Engineer: The target is the non-heme iron oxygenase ferredoxin subunit, with the sequence: MARFIEVARVEDVAPGTATVVQVGAAELALVNVNGTFFAIDNECTHRGGFLGEGEINTDWSDWAIECPLHGSVFDVRTGEVLNPPAPTPVRTYPVEVDGGVVKVSTE

The starting minibinder is: GKVDIDIVYFPEEGNIVAKAKGEDALELLLKIKKILSSKAKSVELFPGYKGRDILIFDFDKEDVEKQIEVVKKILEILKNQ

Structure prediction before any mutation:
């Protein structure tokens, strides 16, 4: 059974924004795409820029998060690289929303 | 065609990033790379898939004068476009 841990309230993460959250020892980017939440590794695979401090780049899609350092773009649904320089995908994590609370599982 | 270009300088990391989009963006970044690559520790060009092309200059963090020199020269090249 996956263990889900509360990381945020829905009202604290506006649609179209991202934030940094902690889940145990893991640091993740929590991204709100039009009311749907996604969780990915916070560190860009290029040189460690924080994706939770990045912006959604709608030139690609509503699911495209852009690293604030060197402009790598990732798909928050799959973790895949949409634009370089990041060389490899980031991991994605299951998210549940229940009673206005956002929960994430790192297992 | 018109090129939309942003230059960002990261002094704490010792790097300069040029992010360009447009019909002639890759050509412009290649020109900048050819002119200035000998001034930096390394220079890498990342052609965009469908987004911006990215050019990164890396320096030793302590080489502040070289970093500033390259920023100024990039801006001079852009003025003459």
């Amino acid at each position: 059974m996956a263990r889900f841990i509360e990381v945020a309230r829905v009202e604290d993460v506006a649609p179209g924004t991202a934030t940094v959250v902690q889940v145990g020892a893991a640091e993740l980017a929590l991204v709100n795409v039009n009311g749907t939440f996604f969780a990915i590794d916070n560190e860009c695979t290029h040189r460690g820029g924080f994706l939770g401090e990045g912006e959604i780049n709608t030139d690609w899609s509503d699911w495209a998060i852009e690293c604030p350092l060197h402009g790598s773009v990732f798909d928050v649904r799959t973790g895949e690289v949409l634009n370089p320089p990041a060389p490899t995908p980031v991991r994605t994590y299951p998210v549940e929303v229940d009673g206005g609370v956002v929960k994430v599982s790192t297992e | 065609g018109k090129v939309d270009i942003d230059i960002v300088y990261f002094p704490e990391e010792g790097n300069i990033v040029a992010k360009a989009k447009g019909e002639d963006a890759l050509e412009l970044l290649l020109k900048i790379k050819k002119i200035l690559s000998s001034k930096a520790k390394s220079v890498e060009l990342f052609p965009g898939y469908k987004g911006r092309d990215i050019l990164i200059f890396d320096f030793d963090k302590e080489d502040v004068e070289k970093q500033i020199e390259v920023v100024k020269k990039i801006l001079e090249i852009l003025k003459n476009q």

Analyst: All the structures and outcomes here are model predictions, untested by experiment.

Engineer: The first trial is N15D, in the binder's second strand. How does it compare with the starting design?

Analyst: It ranks about level, so the starting design remains the current lead. Binder N15 only grazes the target's R47 and H70, whereas D15 forms a salt bridge with R47 and a hydrogen bond to H70. A carboxylate is a natural partner for both, but these added contacts bring no clear gain.

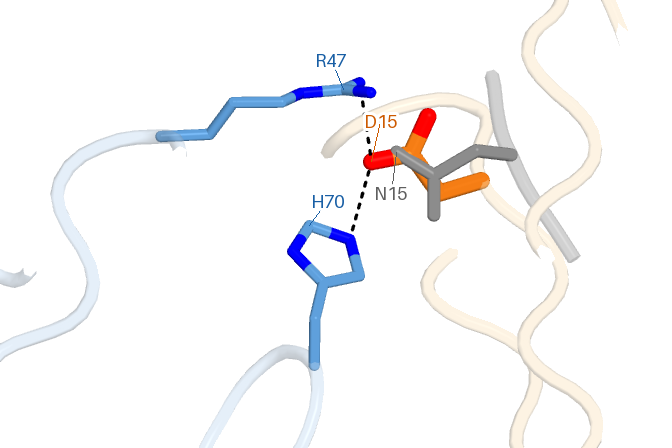
N15D beside target R47 and H70, with the old side chain in gray, the new one in orange and target residues in blue. The close-ups each come from a single predicted structure, whose polar contacts are dashed; some don't hold up in repeat predictions, and the text doesn't count them.

Engineer: What about K19I, further along that strand?

Analyst: It scores below the current lead. The lysine lies at the edge of contact with target P68, L69, H70 and G71, and with isoleucine the binder has no reliable predicted placement. Such light contacts do little to explain the drop.

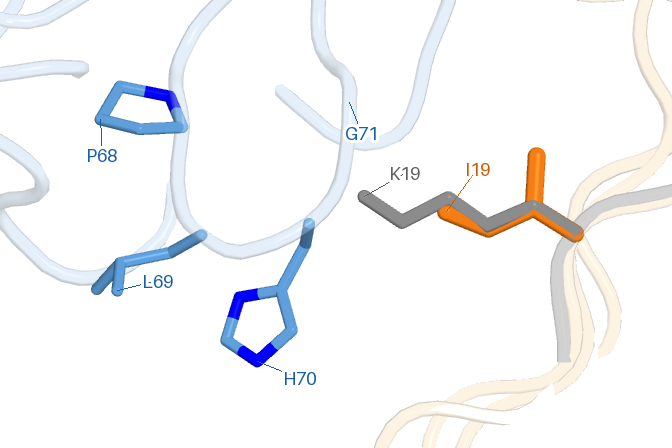
K19I laid onto the earlier design's pose, near target P68, L69, H70 and G71.

Engineer: And a small polar residue there, K19S?

Analyst: That also ranks lower, and the binding arrangement is again uncertain. Since neither a hydrophobic nor a small polar side chain stands in for lysine, its charge or reach may matter more than its faint contacts suggest.

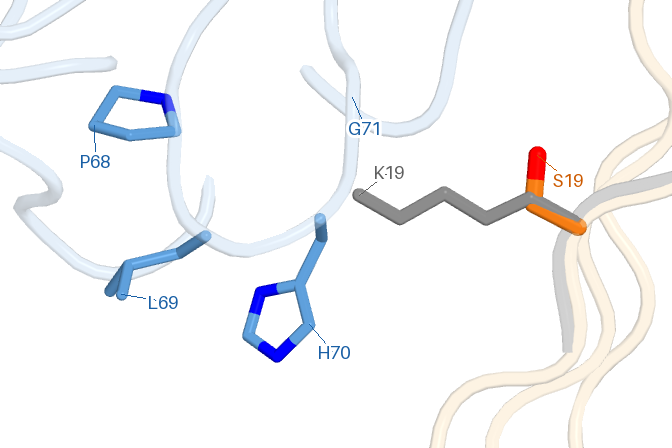
K19S superimposed on the earlier pose, with target P68, L69, H70 and G71.

Engineer: How does R52Y, in the fourth strand, fare?

Analyst: The variant ranks lower. Binder R52 makes a salt bridge with target E66 and a backbone hydrogen bond to target N83. Tyrosine cannot supply the positive charge, which is a plausible cause, though the new complex is too uncertain to show which contacts survive.

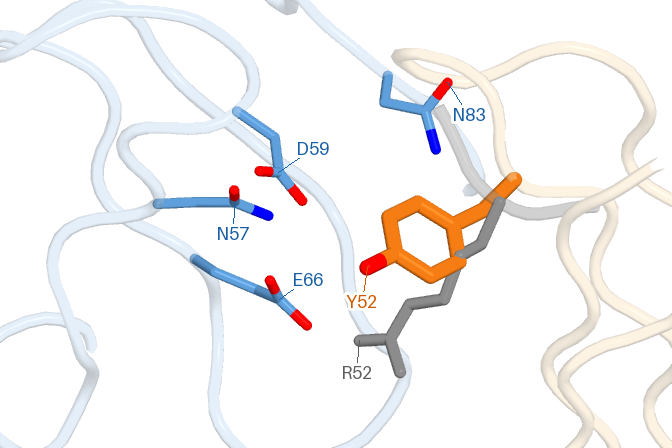
R52Y placed on the earlier pose, among target N57, D59, E66 and N83.

Engineer: What happens with I56G, on the same strand?

Analyst: It scores below the current lead. The isoleucine rests against target H70, and the glycine variant finds no dependable position on the target. Glycine removes the packing side chain and tends to destabilize strands, so either effect could contribute.

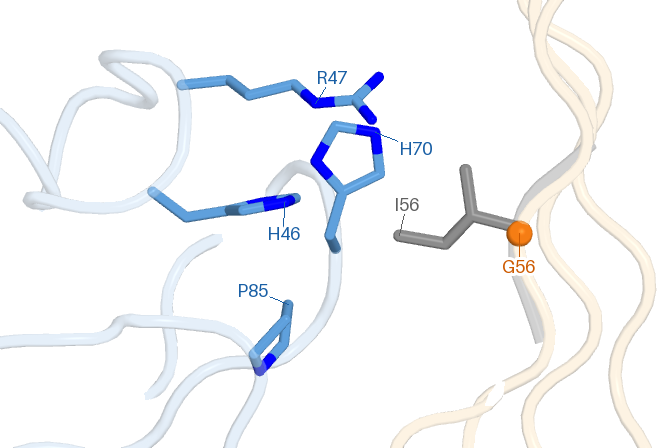
I56G overlaid on the earlier pose, near target H46, R47, H70 and P85.

Engineer: The next trial combines F10H, K19L, Y49E and R52P. Where does it land?

Analyst: Lower than the current lead. Before these replacements, F10 in the binder's first strand leans on target L69, while its loop residue Y49 lies against target L82, N83 and P84. Those side chains go, along with the charges of binder K19 and R52, and a proline enters a strand, where it usually fits poorly. No trustworthy complex emerges, and the blame cannot be assigned to any one replacement.

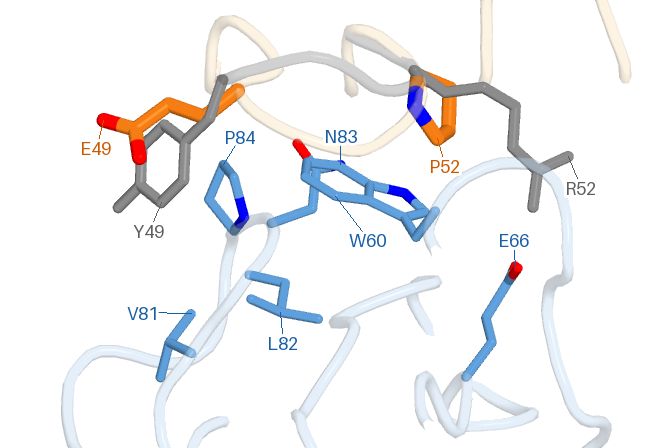
Y49E and R52P laid onto the earlier pose, with target W60, E66, L82, N83 and P84.

Engineer: What does K50Y do on its own, in the loop before the fourth strand?

Analyst: It ranks lower. Binder K50 lies against target W60, and lysine suits a tryptophan neighbor because both its carbon chain and its charge can interact with the ring. Tyrosine may be unable to reproduce that fit, but its placement is unresolved.

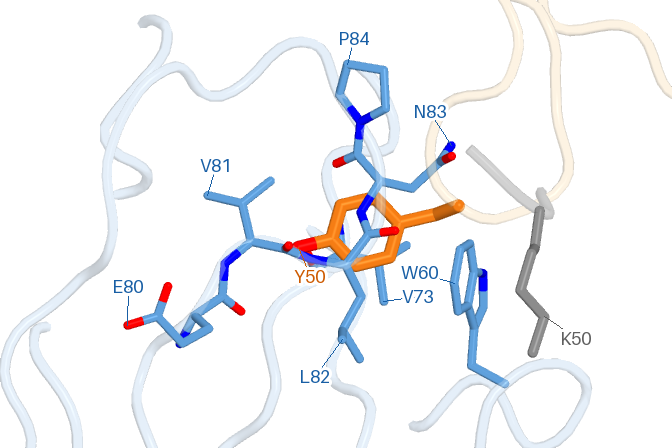
K50Y superimposed on the earlier pose, near target W60, L82, N83 and P84.

Engineer: Now V8I in the first strand comes with the loop replacements E12G, P47D and Y49N. What is the result?

Analyst: This design scores above the current lead and takes its place, with all four replacements carried forward. Binder N49 gives up the tyrosine's packing against target L82, N83 and P84, but keeps the backbone hydrogen bond to N83, meets target W60 and hydrogen bonds to the backbone of L82. Elsewhere, binder N15 gains a hydrogen bond to target H70.

Binder positions 8 and 12 have no consistent target contact before or after, and position 47 only skims target P84. Y49N makes the most visible difference, but the gain belongs to the group.

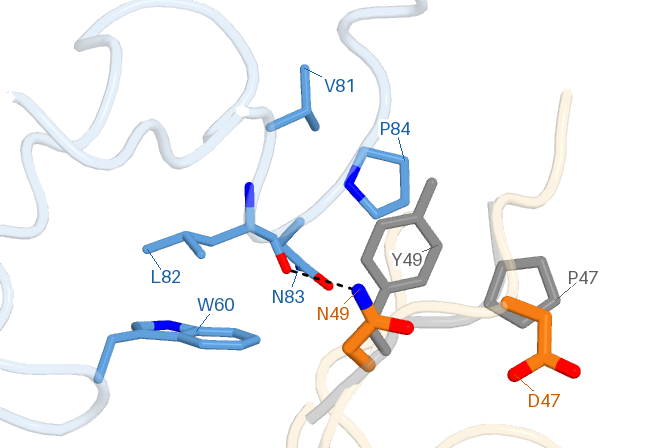
Y49N and P47D beside target W60, V81, L82, N83 and P84.

Engineer: From that design, how does I54V in the fourth strand do?

Analyst: It ranks far lower. Binder I54 sits against target G71, and with valine the prediction no longer settles on a convincing complex. Glycine has no side chain to reach toward a partner, so isoleucine's extra carbon may be needed to close the gap.

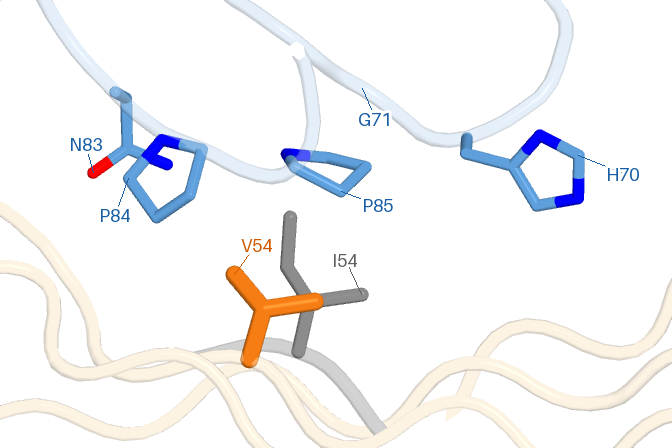
I54V with target H70, G71, N83, P84 and P85.

Engineer: N15D comes up again, now on the current lead. How does it rank?

Analyst: Higher, and D15 is carried forward. Both asparagine and aspartate hydrogen bond to target H70, so the contacts alone do not explain the gain. The negative charge may suit nearby target R47, although no salt bridge appears here. Since the same replacement makes no clear difference in the starting design, its value seems to depend on the surrounding sequence.

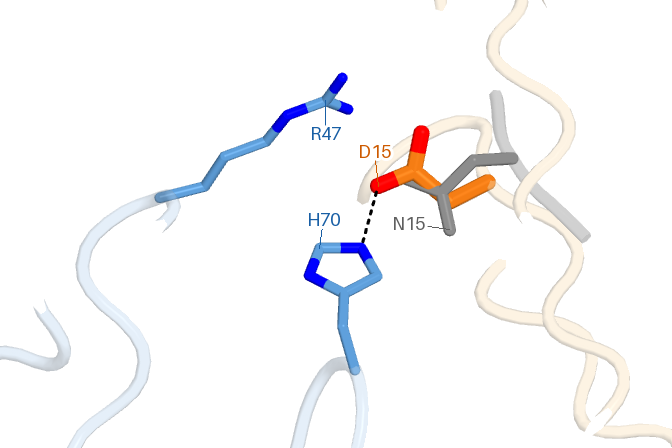
N15D next to target R47 and H70.

Engineer: What if that position becomes aromatic, with D15Y?

Analyst: The design scores far below the current lead. Tyrosine still touches target H70, but packing takes the place of the hydrogen bond. This suggests that the site prefers a compact polar partner for the histidine over a bulky ring.

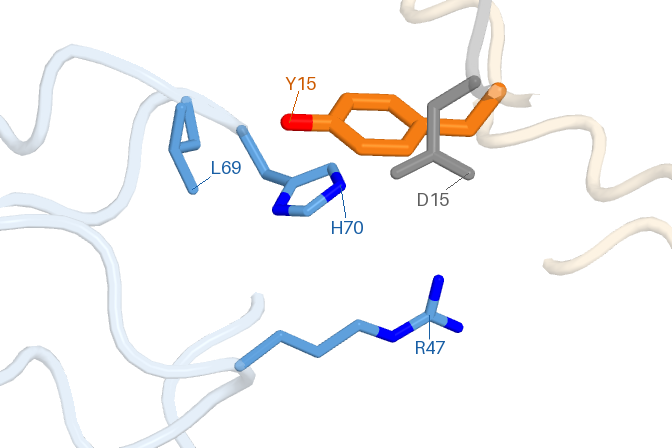
D15Y beside target R47, L69 and H70.

Engineer: And K19I in this newer background?

Analyst: It ranks far lower. In the current lead, binder K19 forms a salt bridge with target E66, the glutamate that pairs with binder R52 in the starting design. Isoleucine cannot make that pairing, and the variant has no well-defined docking position. The lysine's more definite role may be why the penalty is larger this time.

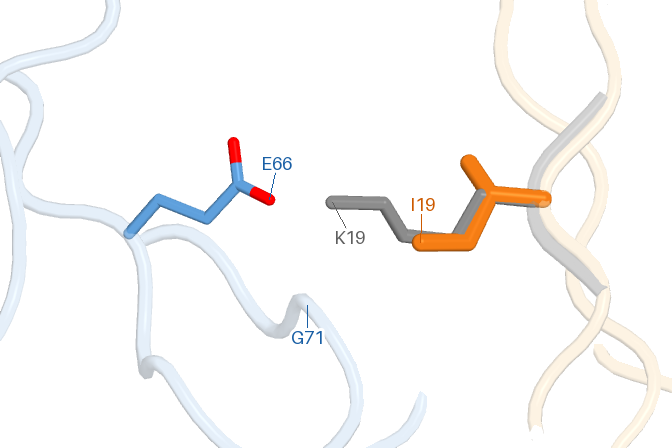
K19I laid onto the earlier pose, near target E66 and G71.

Engineer: Moving to the third strand, what comes of E44Y?

Analyst: It falls far below the current lead. Binder E44 forms a salt bridge with target R47, and with tyrosine the binder cannot be placed reliably. The likely cost is the loss of a negative charge facing that arginine.

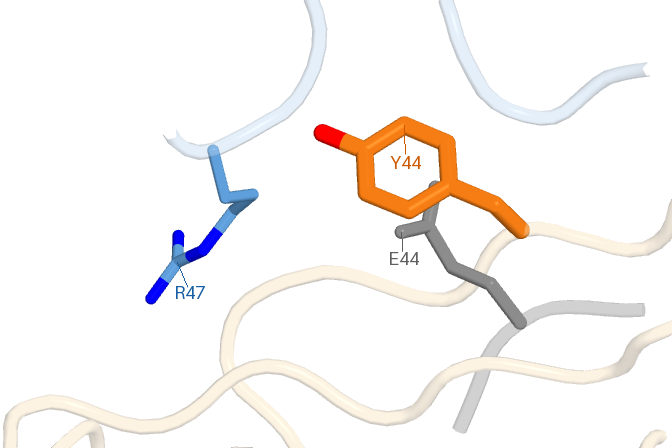
E44Y with target R47.

Engineer: How about D15E, L28E, N49K and F57L together?

Analyst: The combination ranks lower. Binder E15 keeps the hydrogen bond to target H70 and adds a salt bridge with target R47. Binder K49 retains the contact with target W60 and the backbone hydrogen bond to N83, but loses the hydrogen bond to the backbone of L82.

Position 28, in the binder's first helix, and position 57, in its fourth strand, make no lasting target contact, though changing them might disturb the fold. The causes cannot be separated, but an added salt bridge evidently does not guarantee a better design.

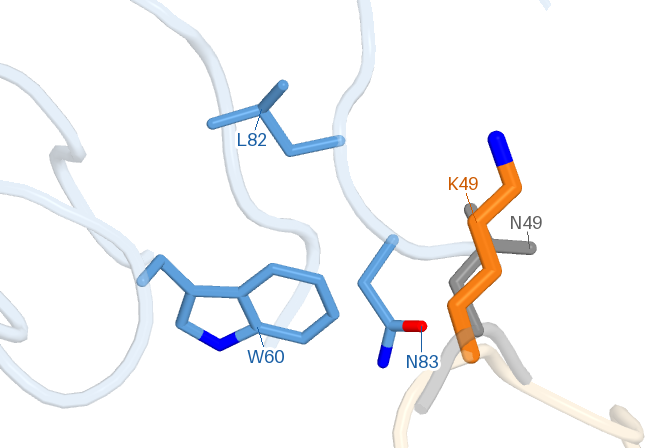
N49K beside target W60, L82 and N83.

Engineer: Back on the second strand, what is the effect of V17I?

Analyst: It scores far below the current lead. Valine and isoleucine both press against target H70, so the contacts offer no clear explanation. One possibility is that the space beside the histidine is already full and the extra carbon crowds it.

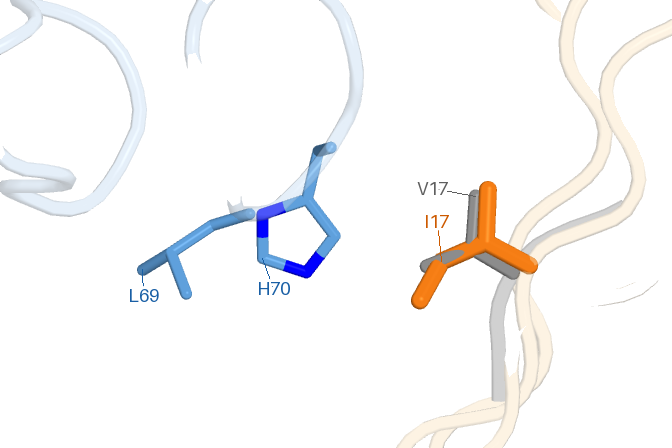
V17I near target L69 and H70.

Engineer: How does R52K compare?

Analyst: It ranks lower. Binder R52 now forms a salt bridge with target D59, lies against W60 and makes a backbone hydrogen bond to N83, and lysine preserves all of these. The difference must be subtler than which residues touch. Perhaps arginine's flat guanidinium group fits the tryptophan and aspartate better than lysine's amine does.

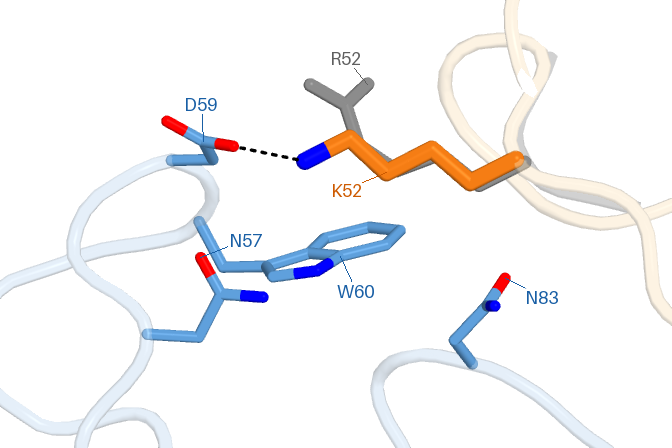
R52K among target N57, D59, W60 and N83.

Engineer: And R52A?

Analyst: That one ranks far lower. Alanine keeps the backbone hydrogen bond to target N83 but loses the contacts with D59 and W60. The effect spreads to binder N49, which loses its packing against W60 and its hydrogen bonds with L82 and N83. A long, positive side chain at binder position 52 therefore seems to help hold the neighboring loop on the target.

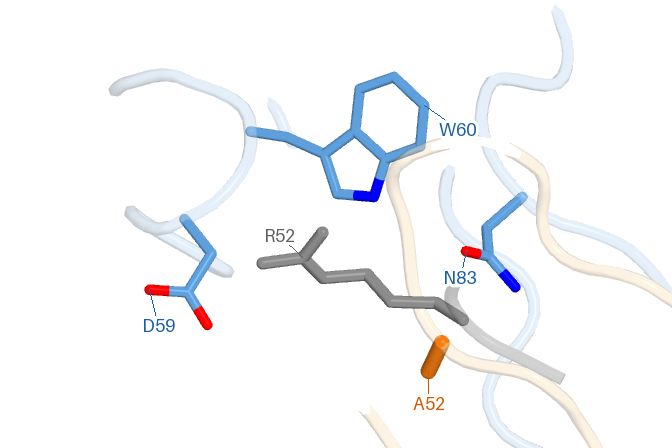
R52A with target D59, W60 and N83.

Engineer: What does D58Y, further along the fourth strand, do?

Analyst: It scores about the same as the current lead, so D58 stays. The aspartate's salt bridge with target R47 gives way to a hydrogen bond to target H46 and packing against R47 and H70. The new contacts may roughly compensate for the lost charge pair.

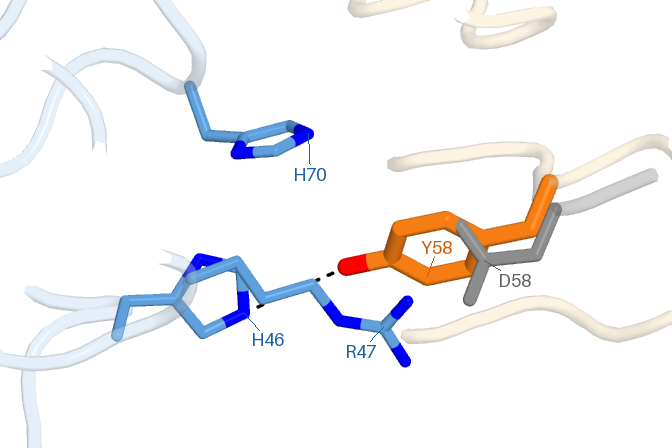
D58Y beside target H46, R47 and H70.

Engineer: How does F10N, in the first strand, turn out?

Analyst: It ranks higher and becomes the current lead. The phenylalanine rests on target L69, whereas asparagine hydrogen bonds to that residue's backbone. Binder E13 now lies against L69, and binder D15 adds packing against target H70. The smaller amide may satisfy an exposed backbone group while letting its neighbors settle closer.

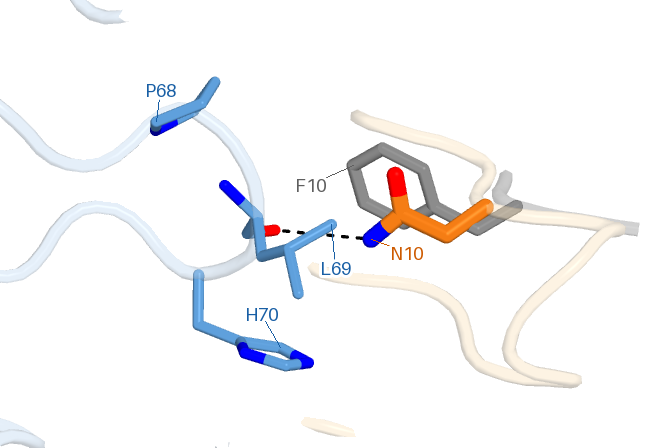
F10N next to target P68, L69 and H70.

Engineer: Which design is best overall?

Analyst: The one from that trial, carrying V8I, F10N, E12G, N15D, P47D and Y49N. It ranks far higher than the starting design, and its interface is predicted with confidence. Its sequence is: GKVDIDIIYNPGEGDIVAKAKGEDALELLLKIKKILSSKAKSVELFDGNKGRDILIFDFDKEDVEKQIEVVKKILEILKNQ

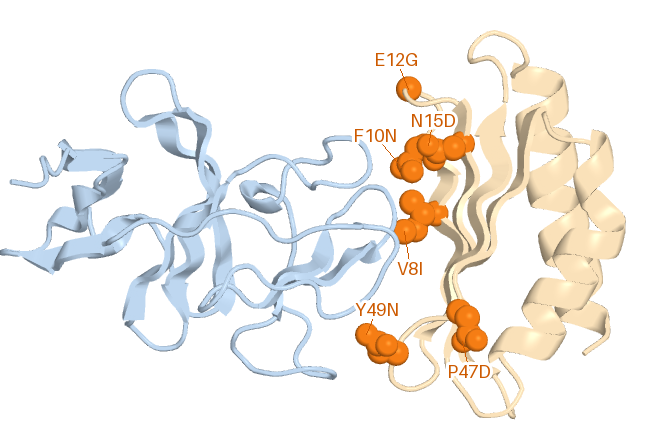
The whole final complex, with the target in pale blue, the binder in pale orange and side chains that differ from the start as orange spheres.

Engineer: So what does this target want from a binder?

Analyst: The predictions favor a closely fitted hydrophobic center. Binder V17 and I56 meet target H70, binder I54 covers target G71, and binder F46 lies on target P84 and P85, although no trial varies F46. Size appears critical, since a carbon added at position 17 or removed at 54 carries a large penalty.

Around that center, they favor complementary charges. Binder K19 faces target E66, binder R52 and the unvaried K21 face target D59, and binder E44 and D58 face target R47. Beside target W60, the preferred binder residues are lysine at 50 and arginine at 52. They also favor short polar side chains that hydrogen bond to the target's loops: binder N10 to the L69 backbone, D15 to H70, and N49 to the L82 backbone, though N49 is never assessed alone.

The replacements to avoid are those that remove the charge at binder position 19, 44, 50 or 52, put a bulky ring at 15, or strip the side chain from 56. Position 58 looks more forgiving, accepting tyrosine with no clear predicted gain or loss.